A binder for this site on the death-on-curing protein from Micrococcales has to cover a chemically mixed surface. Helices present aliphatic and aromatic side chains among arginines and a lysine, with a strand and loops alongside, so nonpolar surface must be buried without stranding the charges around it.

Target sequence: MDRVELEDALEALRARGLQVRDVGLLDSALARPVASAFGLPAYGSLALAAAAQTESIVRNHPLFDGNKRTGLYLLAVFLRLNGLRLVAGNDELYEHIVAVARGDVNLDQSASFIADRVEPWR

Starting binder, a 65-residue minibinder: MKLTKEELEKMWEFAEYWDKVQDKLDELRKKGGGEVSKEERKKAYKEFGKEKYKEIMKKLGIEIK

All structures and binding effects here are inferred by computation, and none has been observed experimentally. Mutations are always in the binder, and each mutant is built on the current lead and compared with it.

The first mutant, F14R/L60W, alters helices 1 and 3. The starting design has no reliable placement on the target, so neither old residue has contacts to assign. Predicted binding is weaker. The mutant's placement is just as uncertain, which leaves no structural explanation.

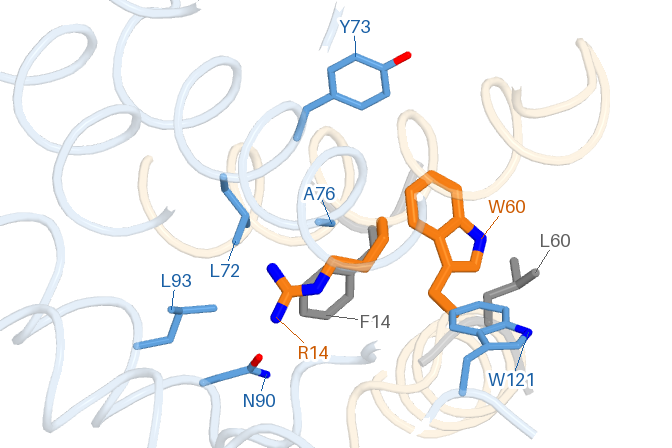
F14R/L60W near target L72, Y73, L93 and W121, with old side chains in gray, new ones in orange and target residues in blue. Throughout, dashed lines are the polar contacts of just the one model drawn; the text goes by what most predictions agree on, which may be fewer bonds.

Y17F/Q22N changes two helix 1 residues of the same unplaced design. Predicted binding is improved, and this becomes the current lead. The binder now has a defined position, with N22 against target Y94 and F17 making no consistent target contact. The shorter amide may fit well beside the tyrosine, but the two mutations cannot be credited separately.

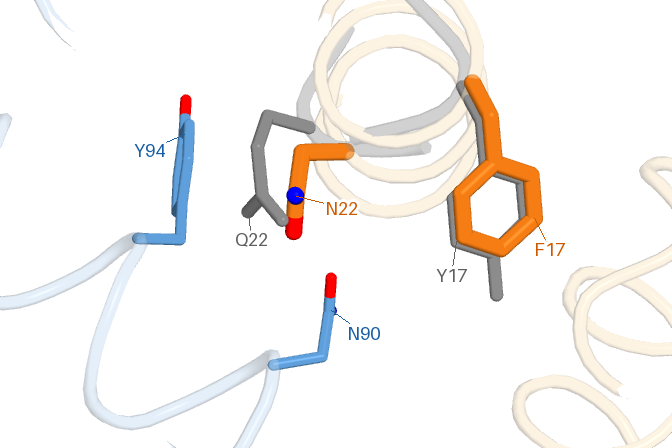
Y17F/Q22N with target N90 and Y94.

D19Y replaces a helix 1 aspartate that lies against target R69 and forms a salt bridge with it. Predicted binding is essentially unchanged, and the lead stays. Y19 still rests on the arginine, while binder E16 picks up a salt bridge to it, perhaps making up for the lost pair.

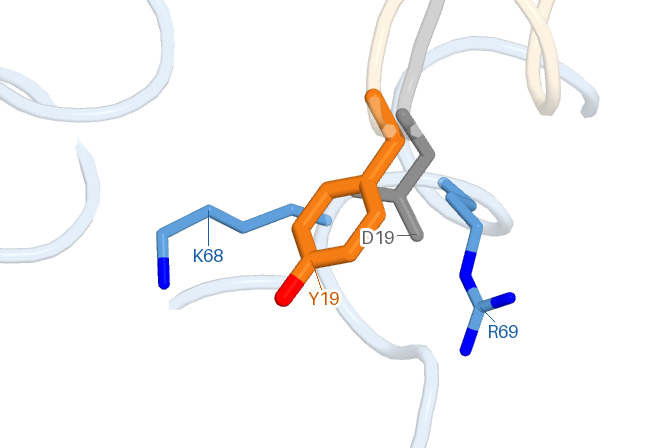
D19Y with target K68 and R69.

G61S adds a side chain in the binder's C-terminal loop, where glycine only brushes target R85, L86 and W121. The mutant is predicted to bind about as well and is not adopted. S61 makes a backbone hydrogen bond to target R85, but binder W12 and I62 lose contact with target L13 and L86, respectively, so the effects may cancel.

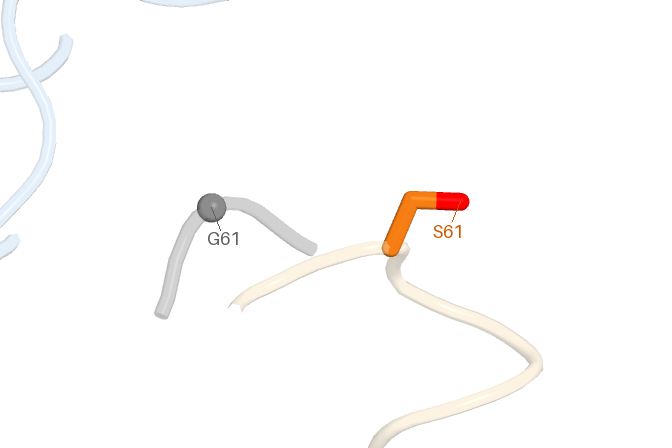
G61S, with the old binder laid onto the new pose and no target residue close enough to draw.

In E7Y/K65Q, helix 1 gives up a salt bridge to target R80, and the last residue, which grazes target V87, A88 and G89, loses its side-chain charge. Predicted binding is again unchanged, so the lead stands. Y7 lies against target R80 and W121, and Q65 against target G89. Aromatic contact plausibly substitutes for the ion pair.

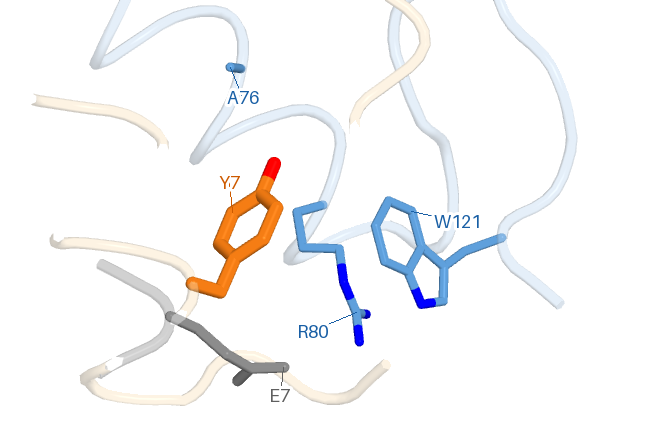
E7Y with target A76, R80 and W121.

K59E/E63K/I64M reworks the end of helix 3 and the following loop. K59 skims target W121, and I64 sits against target N90. E63 pairs with target R85, touches V87 and hydrogen-bonds backbone to backbone with L86 and A88. Predicted binding is stronger, and all three mutations are carried forward. K63 keeps the target V87 and A88 contacts and gains a salt bridge to target E119, though it sits near the like charge of R85. E59 has no persistent partner, and M64 only grazes target A88. The new ion pair may help, but with another lost, the contacts do not fully explain the gain.

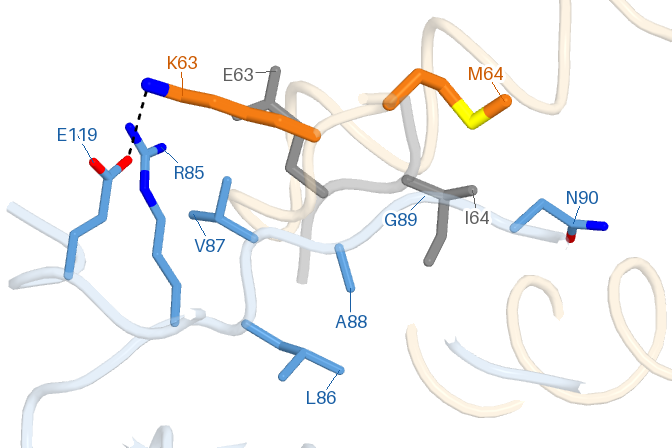
E63K and I64M with target R85, V87, A88, N90 and E119.

M1Q changes the first residue, which rests on target L81 and W121 and makes a backbone hydrogen bond to target D2. Predicted binding holds level, and the mutation is dropped. Q1 hydrogen-bonds to target R80 instead, suggesting that this terminus can trade nonpolar for polar contact.

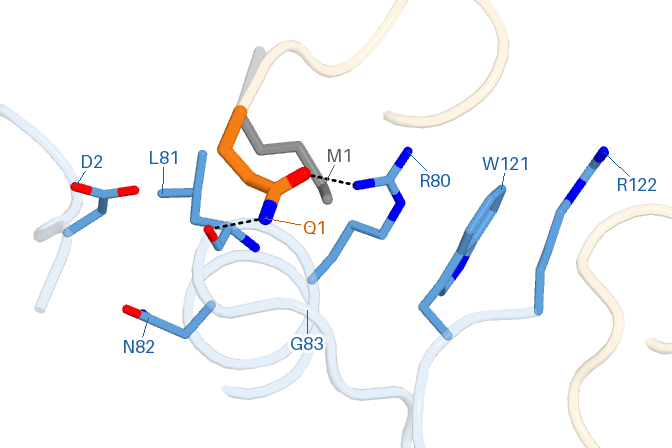
M1Q with target D2, R80, L81 and W121.

F14M swaps a helix 1 ring that touches target L72 and L93 for a flexible chain. This mutant is predicted to bind better and takes over as lead. M14 touches only L72, but binder M11 and L60 now reach target W121, and binder E59 makes a backbone hydrogen bond to target R85. The slimmer side chain may let its neighbors settle closer.

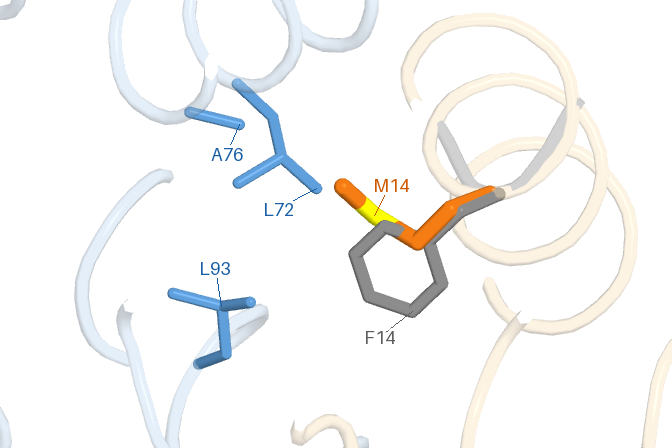
F14M with target L72, A76 and L93.

W18F/K65Y shrinks a helix 1 tryptophan spanning target K68, L72, L93, Y94 and I97, and replaces a terminal lysine in light contact with target D91. Predicted binding is reduced, and the lead is kept. F18 picks up target N90 but no longer reaches K68 or I97, while Y65 finds no lasting partner. The smaller ring probably underfills this patch, although K65Y may share the cost.

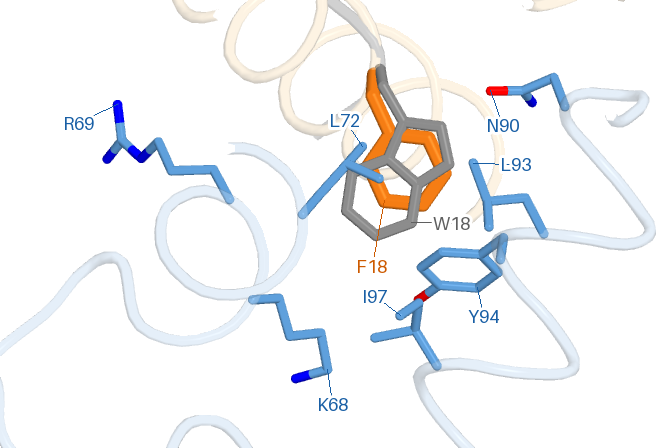
W18F with target K68, L72, L93, Y94 and I97.

L3I/L60F exchanges two leucines: L3, in the N-terminal loop, touches target R80 and L81, and L60, in helix 3, touches target W121. Predicted binding is improved, giving a new lead. Both replacements keep those partners, and binder W12 gains contact with target L13 and T70. A ring against the tryptophan is a plausible benefit, though I3 could equally contribute.

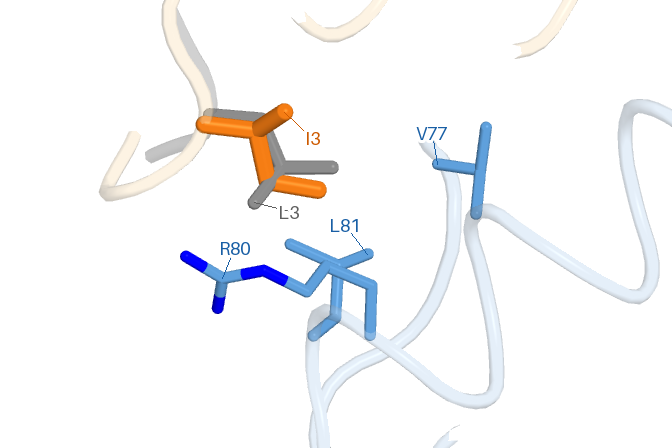
L3I with target V77, R80 and L81.

A44V enlarges a helix 2 residue that has no regular contact with the target. Predicted binding is stronger, and the valine is carried forward. V44 stays clear of the target too, so interface contacts do not account for the result. An effect on the binder's own packing is possible.

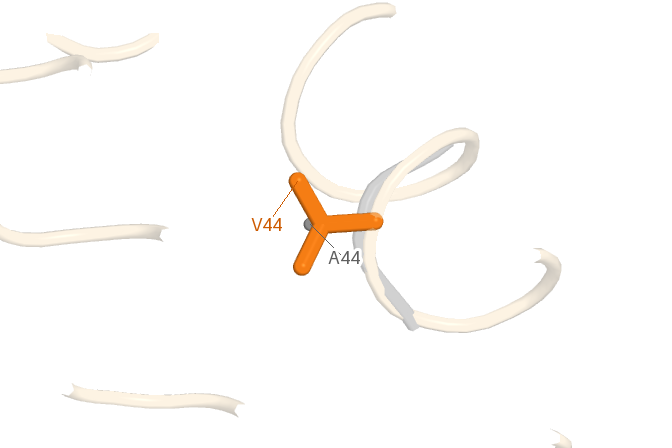
A44V, with no target residue close enough to draw.

E7K/I62V reverses the charge paired with target R80 and trims a loop isoleucine resting on target N90. Predicted binding is much weaker, and the lead is retained. K7 makes only glancing contact with target R80 and W121, as does V62 with target L86, A88, N90 and L93. Since the mutant with Y7 tolerated losing the salt bridge, repulsion from the arginine or looser packing at position 62 is the likelier cause.

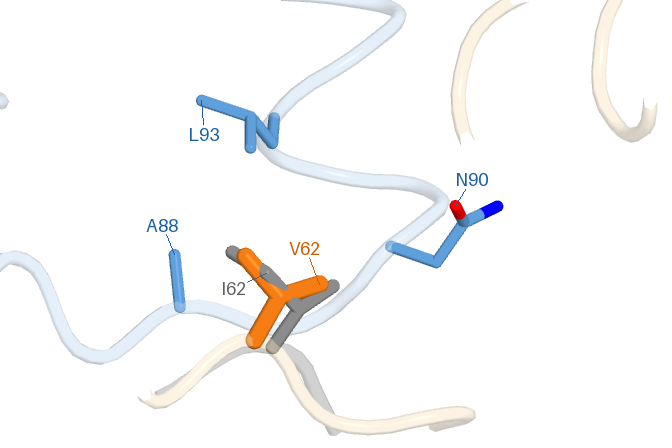
I62V with target A88, N90 and L93.

R41K alters a helix 2 arginine that forms a salt bridge with target D91. Predicted binding is unchanged, so the lead keeps its arginine. K41 makes the same bridge, which suggests that either cation serves.

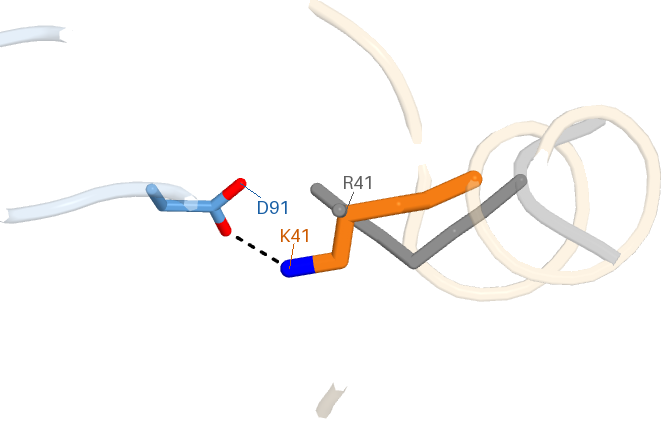
R41K with target D91.

N22E/G61N replaces two hydrogen-bonding residues. N22 bonds to target N90 while touching Y94, and G61 now pairs its backbone with that of target A88. The mutant is predicted to bind far worse and is set aside. E22 still touches Y94 and N61 rests against target R85, but both hydrogen bonds are gone. Their loss may explain the drop, along with an acid placed near target D91. Serine was tolerated at position 61 in an earlier lead, so glycine may not be indispensable.

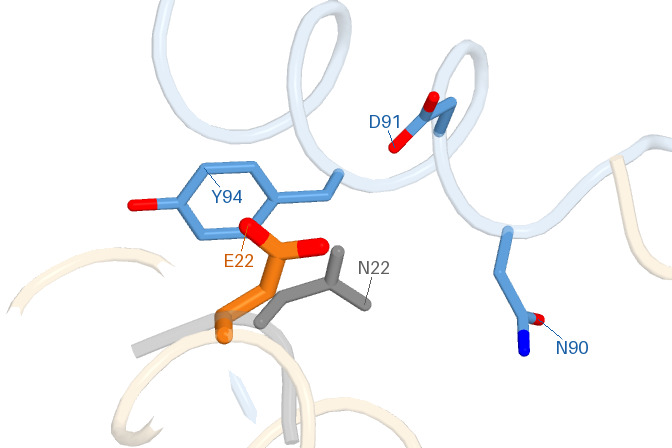
N22E with target N90, D91 and Y94.

E7F/D23G/E59K removes three acids. E7 pairs with target R80, D23 in helix 1 pairs with target K68 and hydrogen-bonds to Y94, and E59 makes a backbone hydrogen bond to target R85. Predicted binding is reduced, leaving the lead in place. F7 lies against target R80 and W121, much as tyrosine did, and K59 keeps the backbone bond. G23 loses both partners and may destabilize the helix, making it the leading suspect, although the added positive charge could also matter.

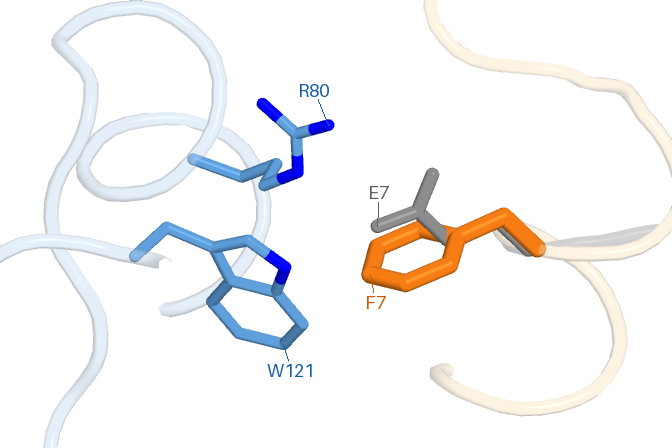
E7F with target R80 and W121.

T4S/F48L shrinks residues in the N-terminal loop and helix 2, neither in sustained contact with the target. Predicted binding is improved, and this mutant becomes the current lead. The new residues also stay off the target, and salt bridges from binder E16 to target R69 and from binder D19 to target K68 disappear. The contacts offer no reason for the gain.

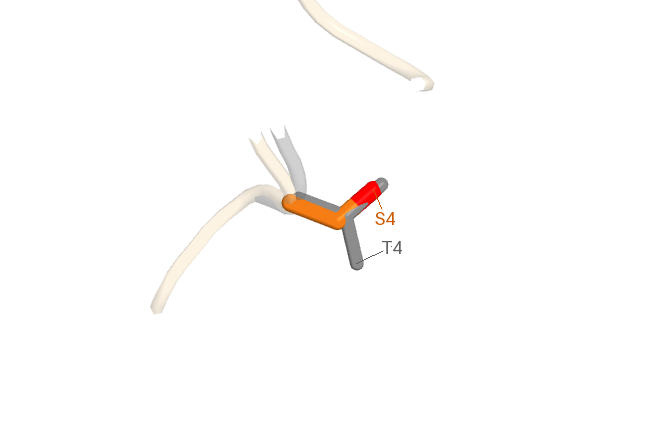
T4S, with no target residue close enough to draw.

A15M/K58V enlarges a helix 1 alanine tucked against target R69, L72 and Y73, and replaces a helix 3 lysine with a backbone hydrogen bond to target R85. Predicted binding is sharply reduced, so neither mutation is kept. V58 preserves that bond, but M15 loses R69, and binder M11, W12 and M14 each lose a target contact. The methionine probably wedges the helix away, though valine's poor helix propensity may add to the cost.

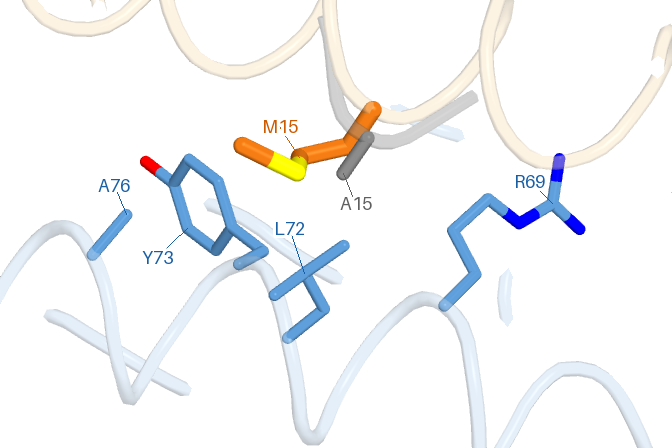
A15M with target R69, L72, Y73 and A76.

E7T puts a small neutral residue in place of the glutamate paired with target R80. Predicted binding is about the same, and the lead is unaltered. T7 hardly reaches the arginine, so this lone mutation suggests that the salt bridge contributes little overall.

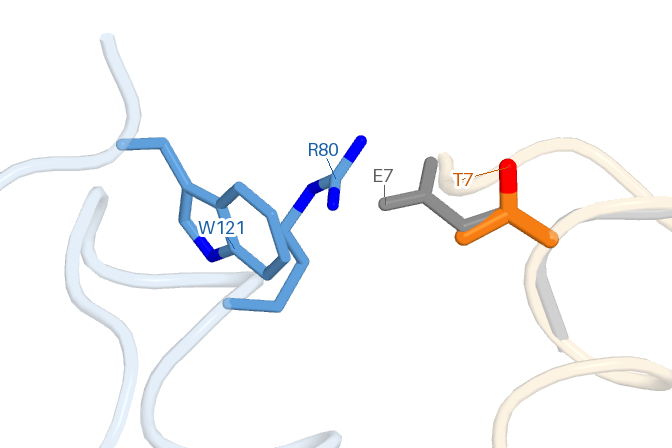
E7T with target R80 and W121.

M11K introduces a charge where a helix 1 methionine lies against target Y73, V77 and R80. Predicted binding is far weaker, and the mutation is discarded. K11 keeps all three contacts and adds target A76. The likely cost is an ammonium group pressed into a largely nonpolar patch beside an arginine, which extra contact cannot repay.

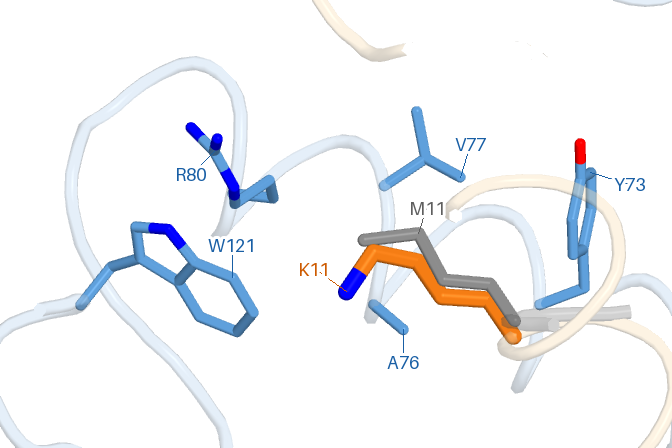
M11K with target Y73, A76, V77 and R80.

The best design overall is the lead that emerged from T4S/F48L, carrying L3I/T4S/F14M/Y17F/Q22N/A44V/F48L/K59E/L60F/E63K/I64M. It is predicted to bind far better than the starting design, and its interface is modelled with confidence.

Final binder: MKISKEELEKMWEMAEFWDKVNDKLDELRKKGGGEVSKEERKKVYKELGKEKYKEIMKEFGIKMK

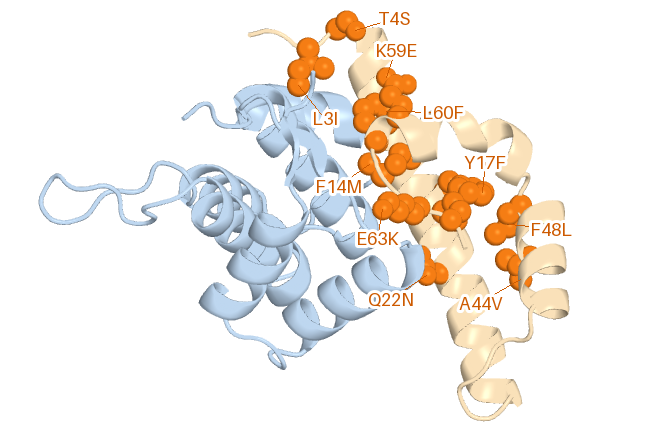
The final complex, with the target in pale blue, the binder in pale orange and side chains that differ from the start as orange spheres.

The predictions favor a binder that lays a nonpolar helix face across the target's helices. Binder M11 covers target Y73 and V77, W12 reaches across target L13, R16, L18, R69, T70 and Y73, and W18 fills the patch around target L72, L93, Y94 and I97. Methionine suits position 14 better than phenylalanine, and position 15 appears to need a small side chain.

Around that core, the models favor a neutral amide at binder position 22 for target N90, a cation at 41 for target D91, and nonpolar residues at 3 and 60 for target L81 and W121. The end of helix 3 and the following loop supply backbone hydrogen bonds to target R85, A88 and N90. The acids at binder positions 7 and 19 appear replaceable by neutral residues.

The clearest thing to avoid, by these predictions, is a positive charge at binder position 11. With less certainty, because they came in combination, the same goes for lysine at 7, bulk at 15, a smaller ring at 18, an acid at 22, glycine at 23, asparagine at 61 and a shorter side chain at 62.